# Shaping a minibinder against a phage tail protein

A lysine reaches out from a strand of this bacterial phage tail protein, offering both a positive charge and a long hydrocarbon stem. The site combines that strand with a neighboring helical patch rich in alanine and other nonpolar residues.

Target sequence: MKNITVKYGVDSLTKQVEADFTFGDLQDSDMFKAALGFGDRTKALVSGIEQSPDTVIPAGVTVVLETAANTKA

Starting minibinder, 77 residues: DSIIEELEESYRQIASNAKTIRRIFRRLLRRIRNHHHHHHHHHDDEIRRDAITLIDLIETLRQMIEDAAELIEELLQ

Structure prediction before any mutation:
Amino acid sequence: MKNITVKYGVDSLTKQVEADFTFGDLQDSDMFKAALGFGDRTKALVSGIEQSPDTVIPAGVTVVLETAANTKA
Amino acid sequence: DSIIEELEESYRQIASNAKTIRRIFRRLLRRIRNHHHHHHHHHDDEIRRDAITLIDLIETLRQMIEDAAELIEELLQ
């Protein structure tokens, strides 16, 4: 188990998650979506740097979620 | 002092989680009130989800407060 802090807009939540919890797991989590109000199209940032969904979230890290802009081809 | 730093961080996290719980609780109450006017099945699912989420976050907050109390007891030793 590990603690992470997740911020979206003006809201923040600290919660214990499984040690192998990834940024993708966070972005897909119905619990975190309901609690913080983010949708399906987000990007996850740590210290301003976008993180891959496949990366395991380090323990004690603060993750900032932002709504992803539409991608142009 | 590491215990004091832990308590300060714990306080910030408790305050932040409590704010989120309050917001979800307000949303749950609003959805319940709207359900009495509309009787939509979609609102029933949202009410259930908010209630389950709220119970989980309340338990999380209870544990965080218990951990903070243990730190305070350690400081008194």

All structures here are modeled, so every effect on binding is a prediction rather than a measurement.

Initially, binder helix 1 runs along target D11 to T14 and reaches target A34 and A35. Helix 2 meets target L13, K15, M31 and A34. Each mutant is made from, and compared with, the best binder so far, called the reference.

## 1. H41G

What does glycine do at position 41 in helix 2?

Predicted binding is essentially unchanged. Neither histidine nor glycine holds a steady target contact. Binder T53 gains a contact with target A35, without evident benefit, and H41 stays.

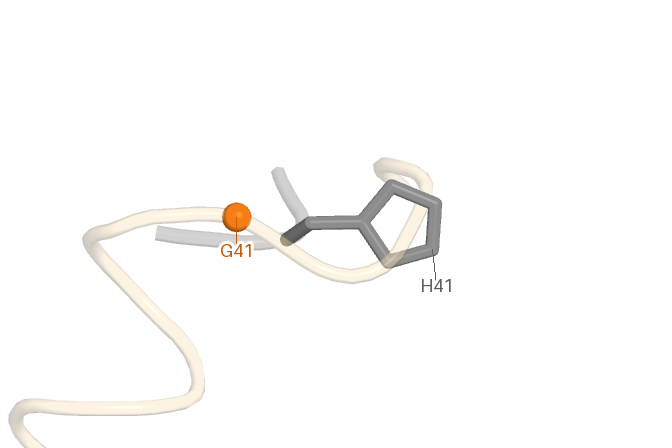
H41G, with the old side chain gray and the new orange; target residues, blue in other close-ups, are too distant to appear. Each close-up shows one of several predicted models, with close polar atoms joined by dashes; the text goes by what most predictions agree on, which may be fewer bonds.

## 2. R49E

What follows from reversing this charge in helix 2?

The mutant is predicted to bind about as tightly. Arginine rests against target A34, whereas glutamate sits near the similarly charged target D30. The contacts do not explain why this is tolerated. R49 remains.

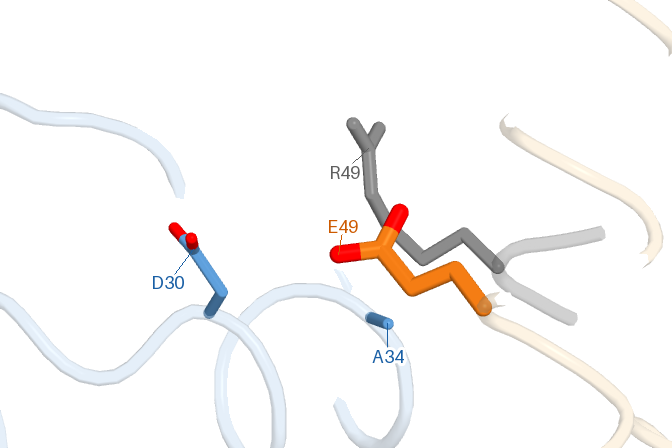
R49E beside target D30 and A34.

## 3. L57T

How does threonine compare with leucine in helix 2?

Predicted binding is weaker, so L57 stays. Leucine lies against target L13 and K15, while the mutant cannot be placed reliably. Shorter, more polar threonine probably covers their hydrocarbon surfaces less well.

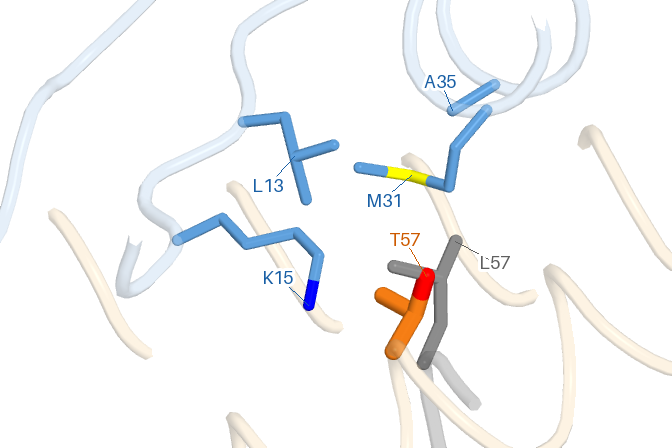
L57T with target L13, K15, M31 and A35.

## 4. S16Y

What happens when this helix 1 serine becomes tyrosine?

Predicted binding is reduced, and the mutation is dropped. Serine hydrogen bonds to target S12, including its backbone. The mutant's placement is uncertain, but an aromatic ring may be too bulky this close to the strand.

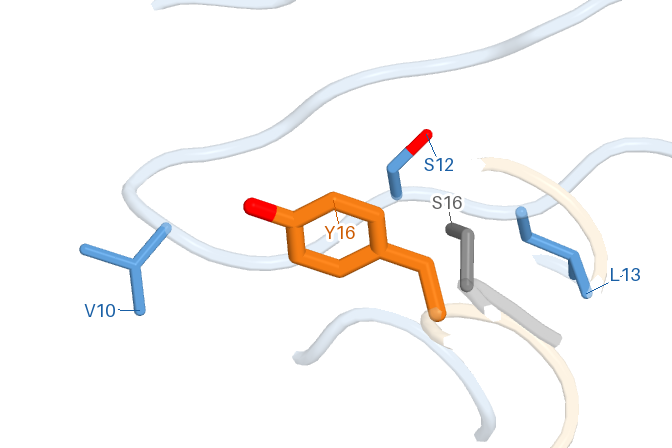
S16Y near target V10, S12 and L13.

## 5. S16A

And when the same serine becomes alanine?

This mutant is predicted to bind more tightly and becomes the reference. Alanine trades the hydrogen bonds for simple packing against target S12. Serine's bonds may not repay the cost of taking its hydroxyl out of water, whereas a methyl group fits without that cost or tyrosine's bulk.

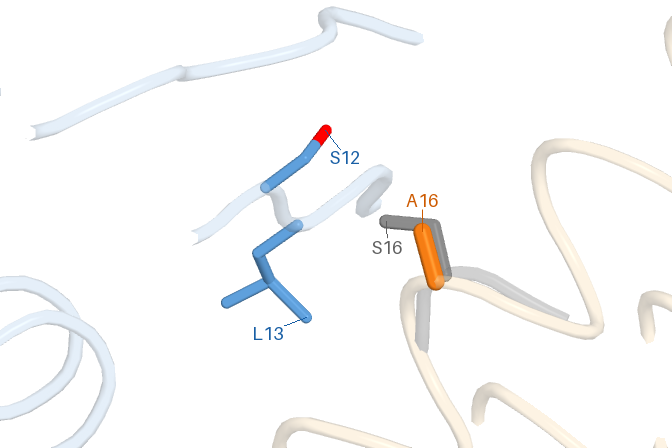
S16A beside target S12 and L13.

## 6. N34Q

Does lengthening this helix 1 amide matter?

Predicted binding stays about level. Neither asparagine nor glutamine touches the target consistently, and the reference keeps N34.

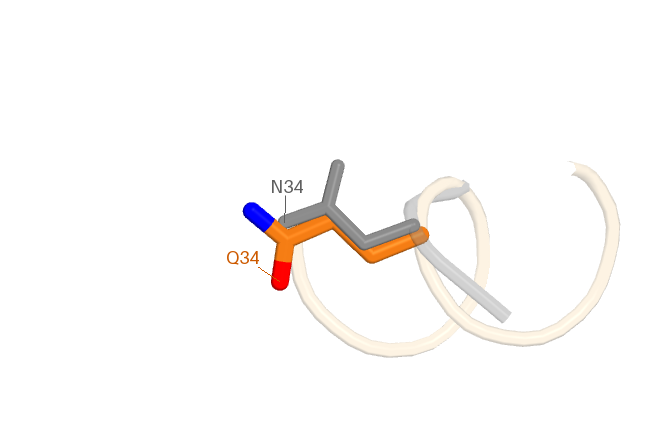
N34Q, with no target residue near enough to draw.

## 7. N17R

How does arginine fare at position 17 in helix 1?

Predicted binding is far weaker, and N17 stays. Asparagine nestles against target L13 and T14 and hydrogen bonds to the T14 backbone. The mutant has no dependable modeled position; arginine is probably too long to reproduce that close fit.

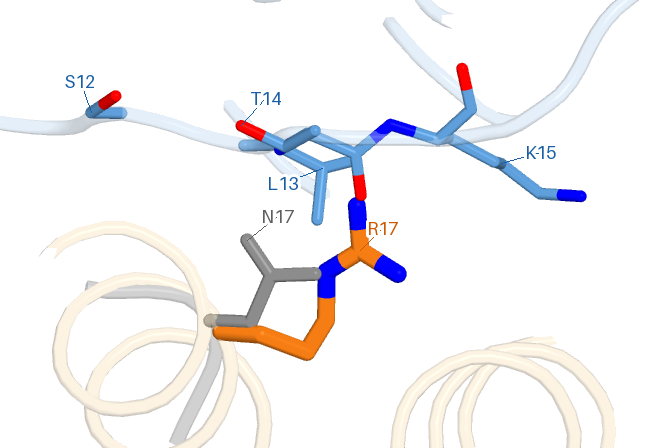
N17R overlaid on the reference pose, with target S12 through K15.

## 8. N17K

What about lysine in the same place?

Predicted binding is again sharply reduced, with no trustworthy arrangement of the complex. Both replacements are long and positive, so lost amide bonding, crowding or repulsion from target K15 could each contribute. N17 is retained.

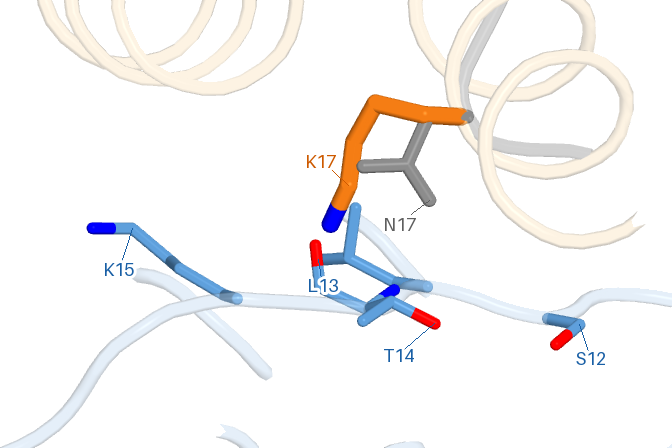
N17K overlaid on the reference pose, with target S12 through K15.

## 9. T60N

What comes of exchanging threonine for asparagine in helix 2?

Predicted binding is stronger, and T60N joins S16A in the reference. Threonine simply leans on target K15. Asparagine keeps that contact and adds hydrogen bonds to the backbone of target T14 and Q16. Its amide, both donor and acceptor, plausibly reaches groups that the shorter hydroxyl cannot.

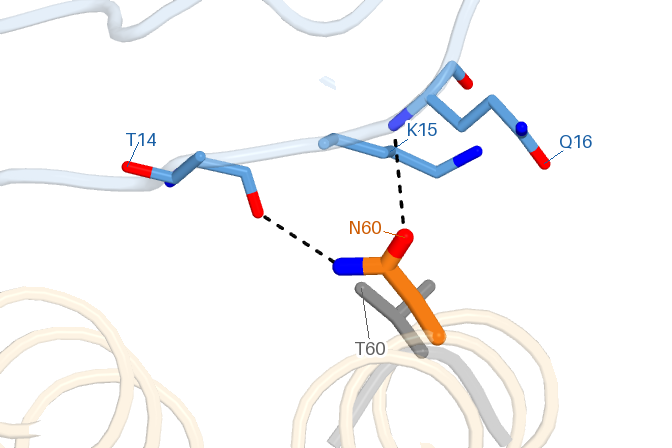
T60N with target T14, K15 and Q16.

## 10. T20Y

What is the effect of tyrosine at position 20 in helix 1?

The mutant is predicted to bind much more weakly and is set aside. Threonine bridges strand and helix, hydrogen bonding to the target S12 backbone and touching target A35. Tyrosine yields no reliable pose, perhaps because its ring overfills that space.

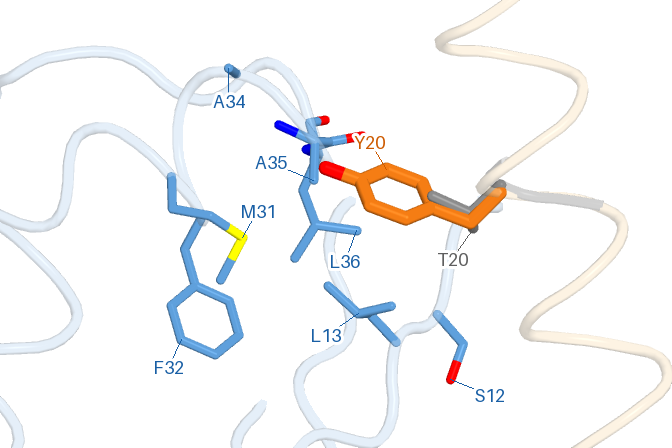
T20Y overlaid on the reference pose, with target residues including S12, L13, M31 and A35.

## 11. Q13H and R27I

How do these two helix 1 mutations act together?

Predicted binding is weaker, so neither is kept. Histidine preserves glutamine's contact with target T14, but isoleucine loses arginine's hydrogen bond to the target A34 backbone. Elsewhere, binder N60 loses its bond to target Q16, and binder T20 its contact with target A35, while binder R23 and T53 gain packing contacts. The lost bonds may explain the decline, though neither mutation is tested alone.

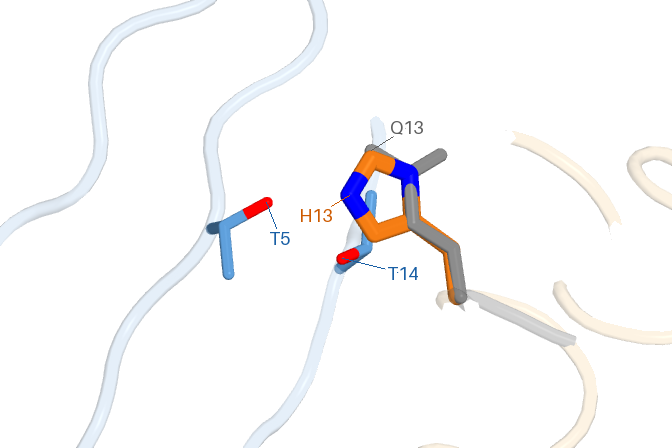
Q13H near target T5 and T14.

## 12. Y11L

What if leucine replaces this helix 1 tyrosine?

There is little change in predicted binding. Neither side chain makes a lasting target contact, and the binder keeps Y11.

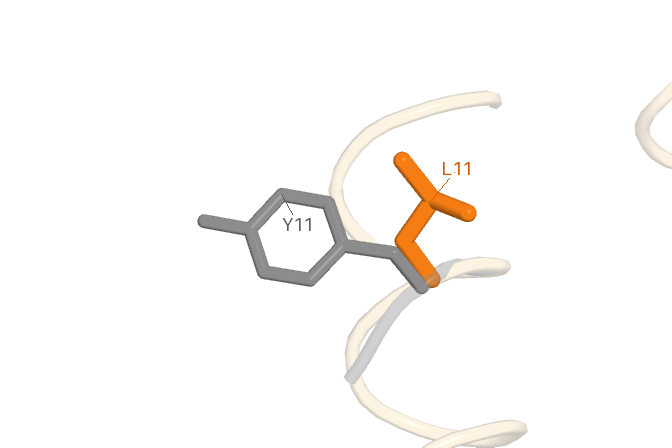
Y11L, with no target residue within drawing distance.

## 13. E5R and T20I

What happens when helix 1 takes both a charge reversal and an isoleucine?

Predicted binding is improved, and both mutations enter the reference. Binder position 5 has no steady contact before or after. Isoleucine gives up threonine's bond to the target S12 backbone but touches target L13 as well as A35, while binder T53 loses contact with A35. Better nonpolar packing at position 20 is a plausible cause, but the pairing leaves the credit unresolved.

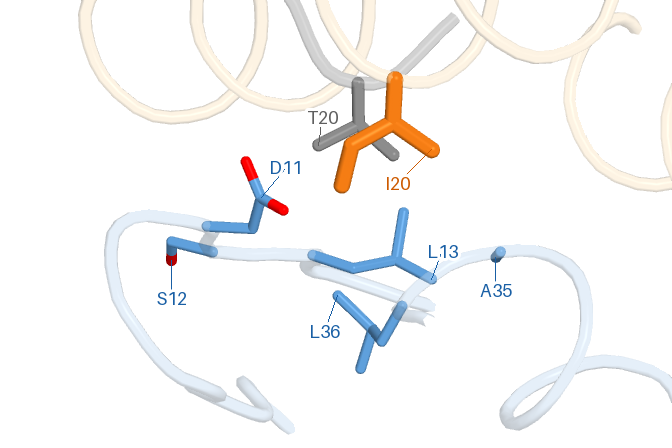
T20I among target D11, S12, L13, A35 and L36.

## 14. H35Y and T53V

How does tyrosine in helix 1 combine with valine in helix 2?

Predicted binding is much the same, and neither is adopted. Binder position 35 engages the target in neither form. Valine, similar in shape to threonine, preserves the contact with target M31.

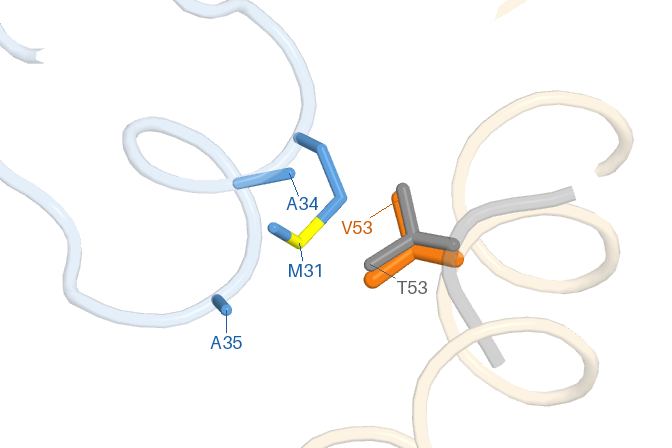
T53V with target M31, A34 and A35.

## 15. D56E

Does a longer acidic side chain in helix 2 make a difference?

The mutant is predicted to bind about equally well, so D56 stays. Both acids form a salt bridge with target K15. Glutamate also lies against that lysine, apparently adding little to the charge pairing.

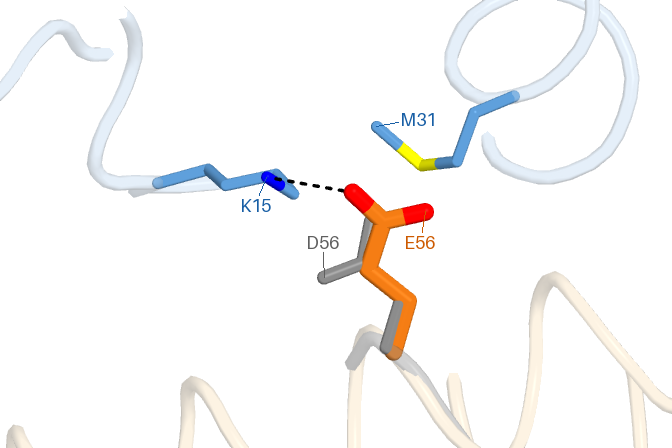
D56E beside target K15 and M31.

## 16. D45R and T53V

What if T53V comes with a charge reversal in helix 2?

Predicted binding is effectively unchanged, and the reference stands. Neither residue at binder position 45 has a steady target partner, and valine again meets target M31. Both pairings suggest that threonine's hydroxyl is dispensable here.

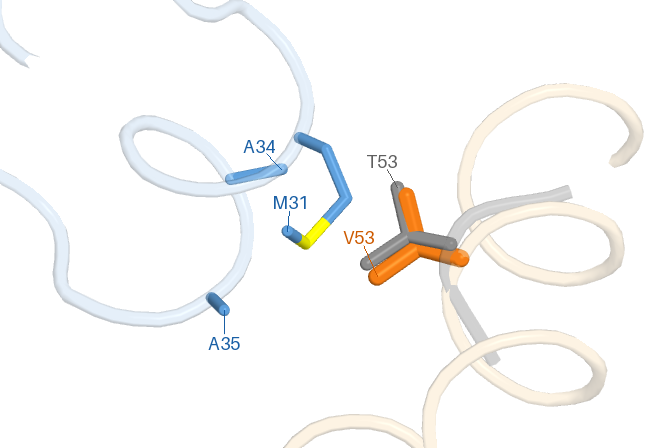
T53V near target M31, A34 and A35.

## 17. I20Y

How does tyrosine compare with the isoleucine now at position 20?

Predicted binding is greatly reduced, and I20 stays. Isoleucine fits against target L13 and A35, whereas the mutant cannot be positioned with confidence. Since threonine and isoleucine are both accommodated, tyrosine's size is the likely obstacle.

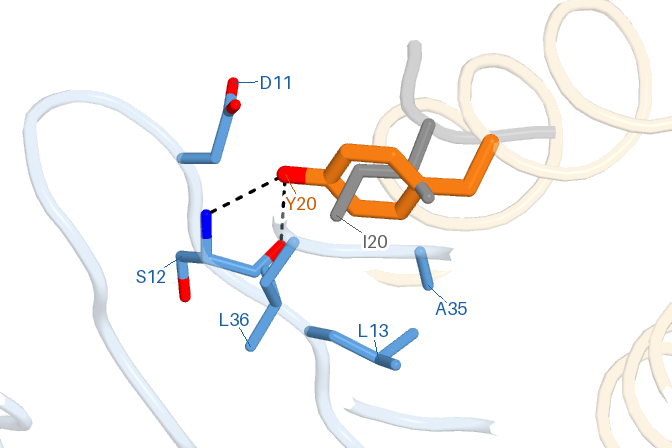
I20Y among target D11, S12, L13, A35 and L36.

## What this target wants

The best design carries E5R, S16A, T20I and T60N. It is predicted to bind far more tightly than the start, with a confidently modeled interface.

Final sequence: DSIIRELEESYRQIAANAKIIRRIFRRLLRRIRNHHHHHHHHHDDEIRRDAITLIDLIENLRQMIEDAAELIEELLQ

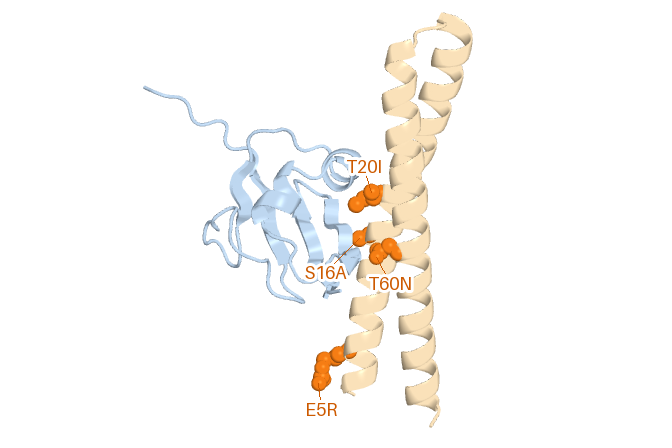
The final complex, with the target pale blue, the binder pale orange and the mutated side chains as orange spheres.

The predictions favor short amides that bond to the target strand's backbone: binder N17 to target T14, and binder N60 to target T14 and Q16. They also favor nonpolar side chains sized to their space: alanine at binder position 16, leucine at 57 and probably isoleucine at 20, which is tested only alongside E5R.

Around this center, binder R23 and D56 form salt bridges with target D11 and K15, and binder R27 bonds to the target A34 backbone. Binder Q13 and M64 touch target T14, and binder I24 covers target A35. Either acid suits binder position 56, and either threonine or valine suits 53.

Mutations away from the interface, when tested alone, leave predicted binding about the same. The predictions argue against tyrosine at binder positions 16 and 20, long positive side chains at 17, threonine at 57, and the combination of Q13H with R27I.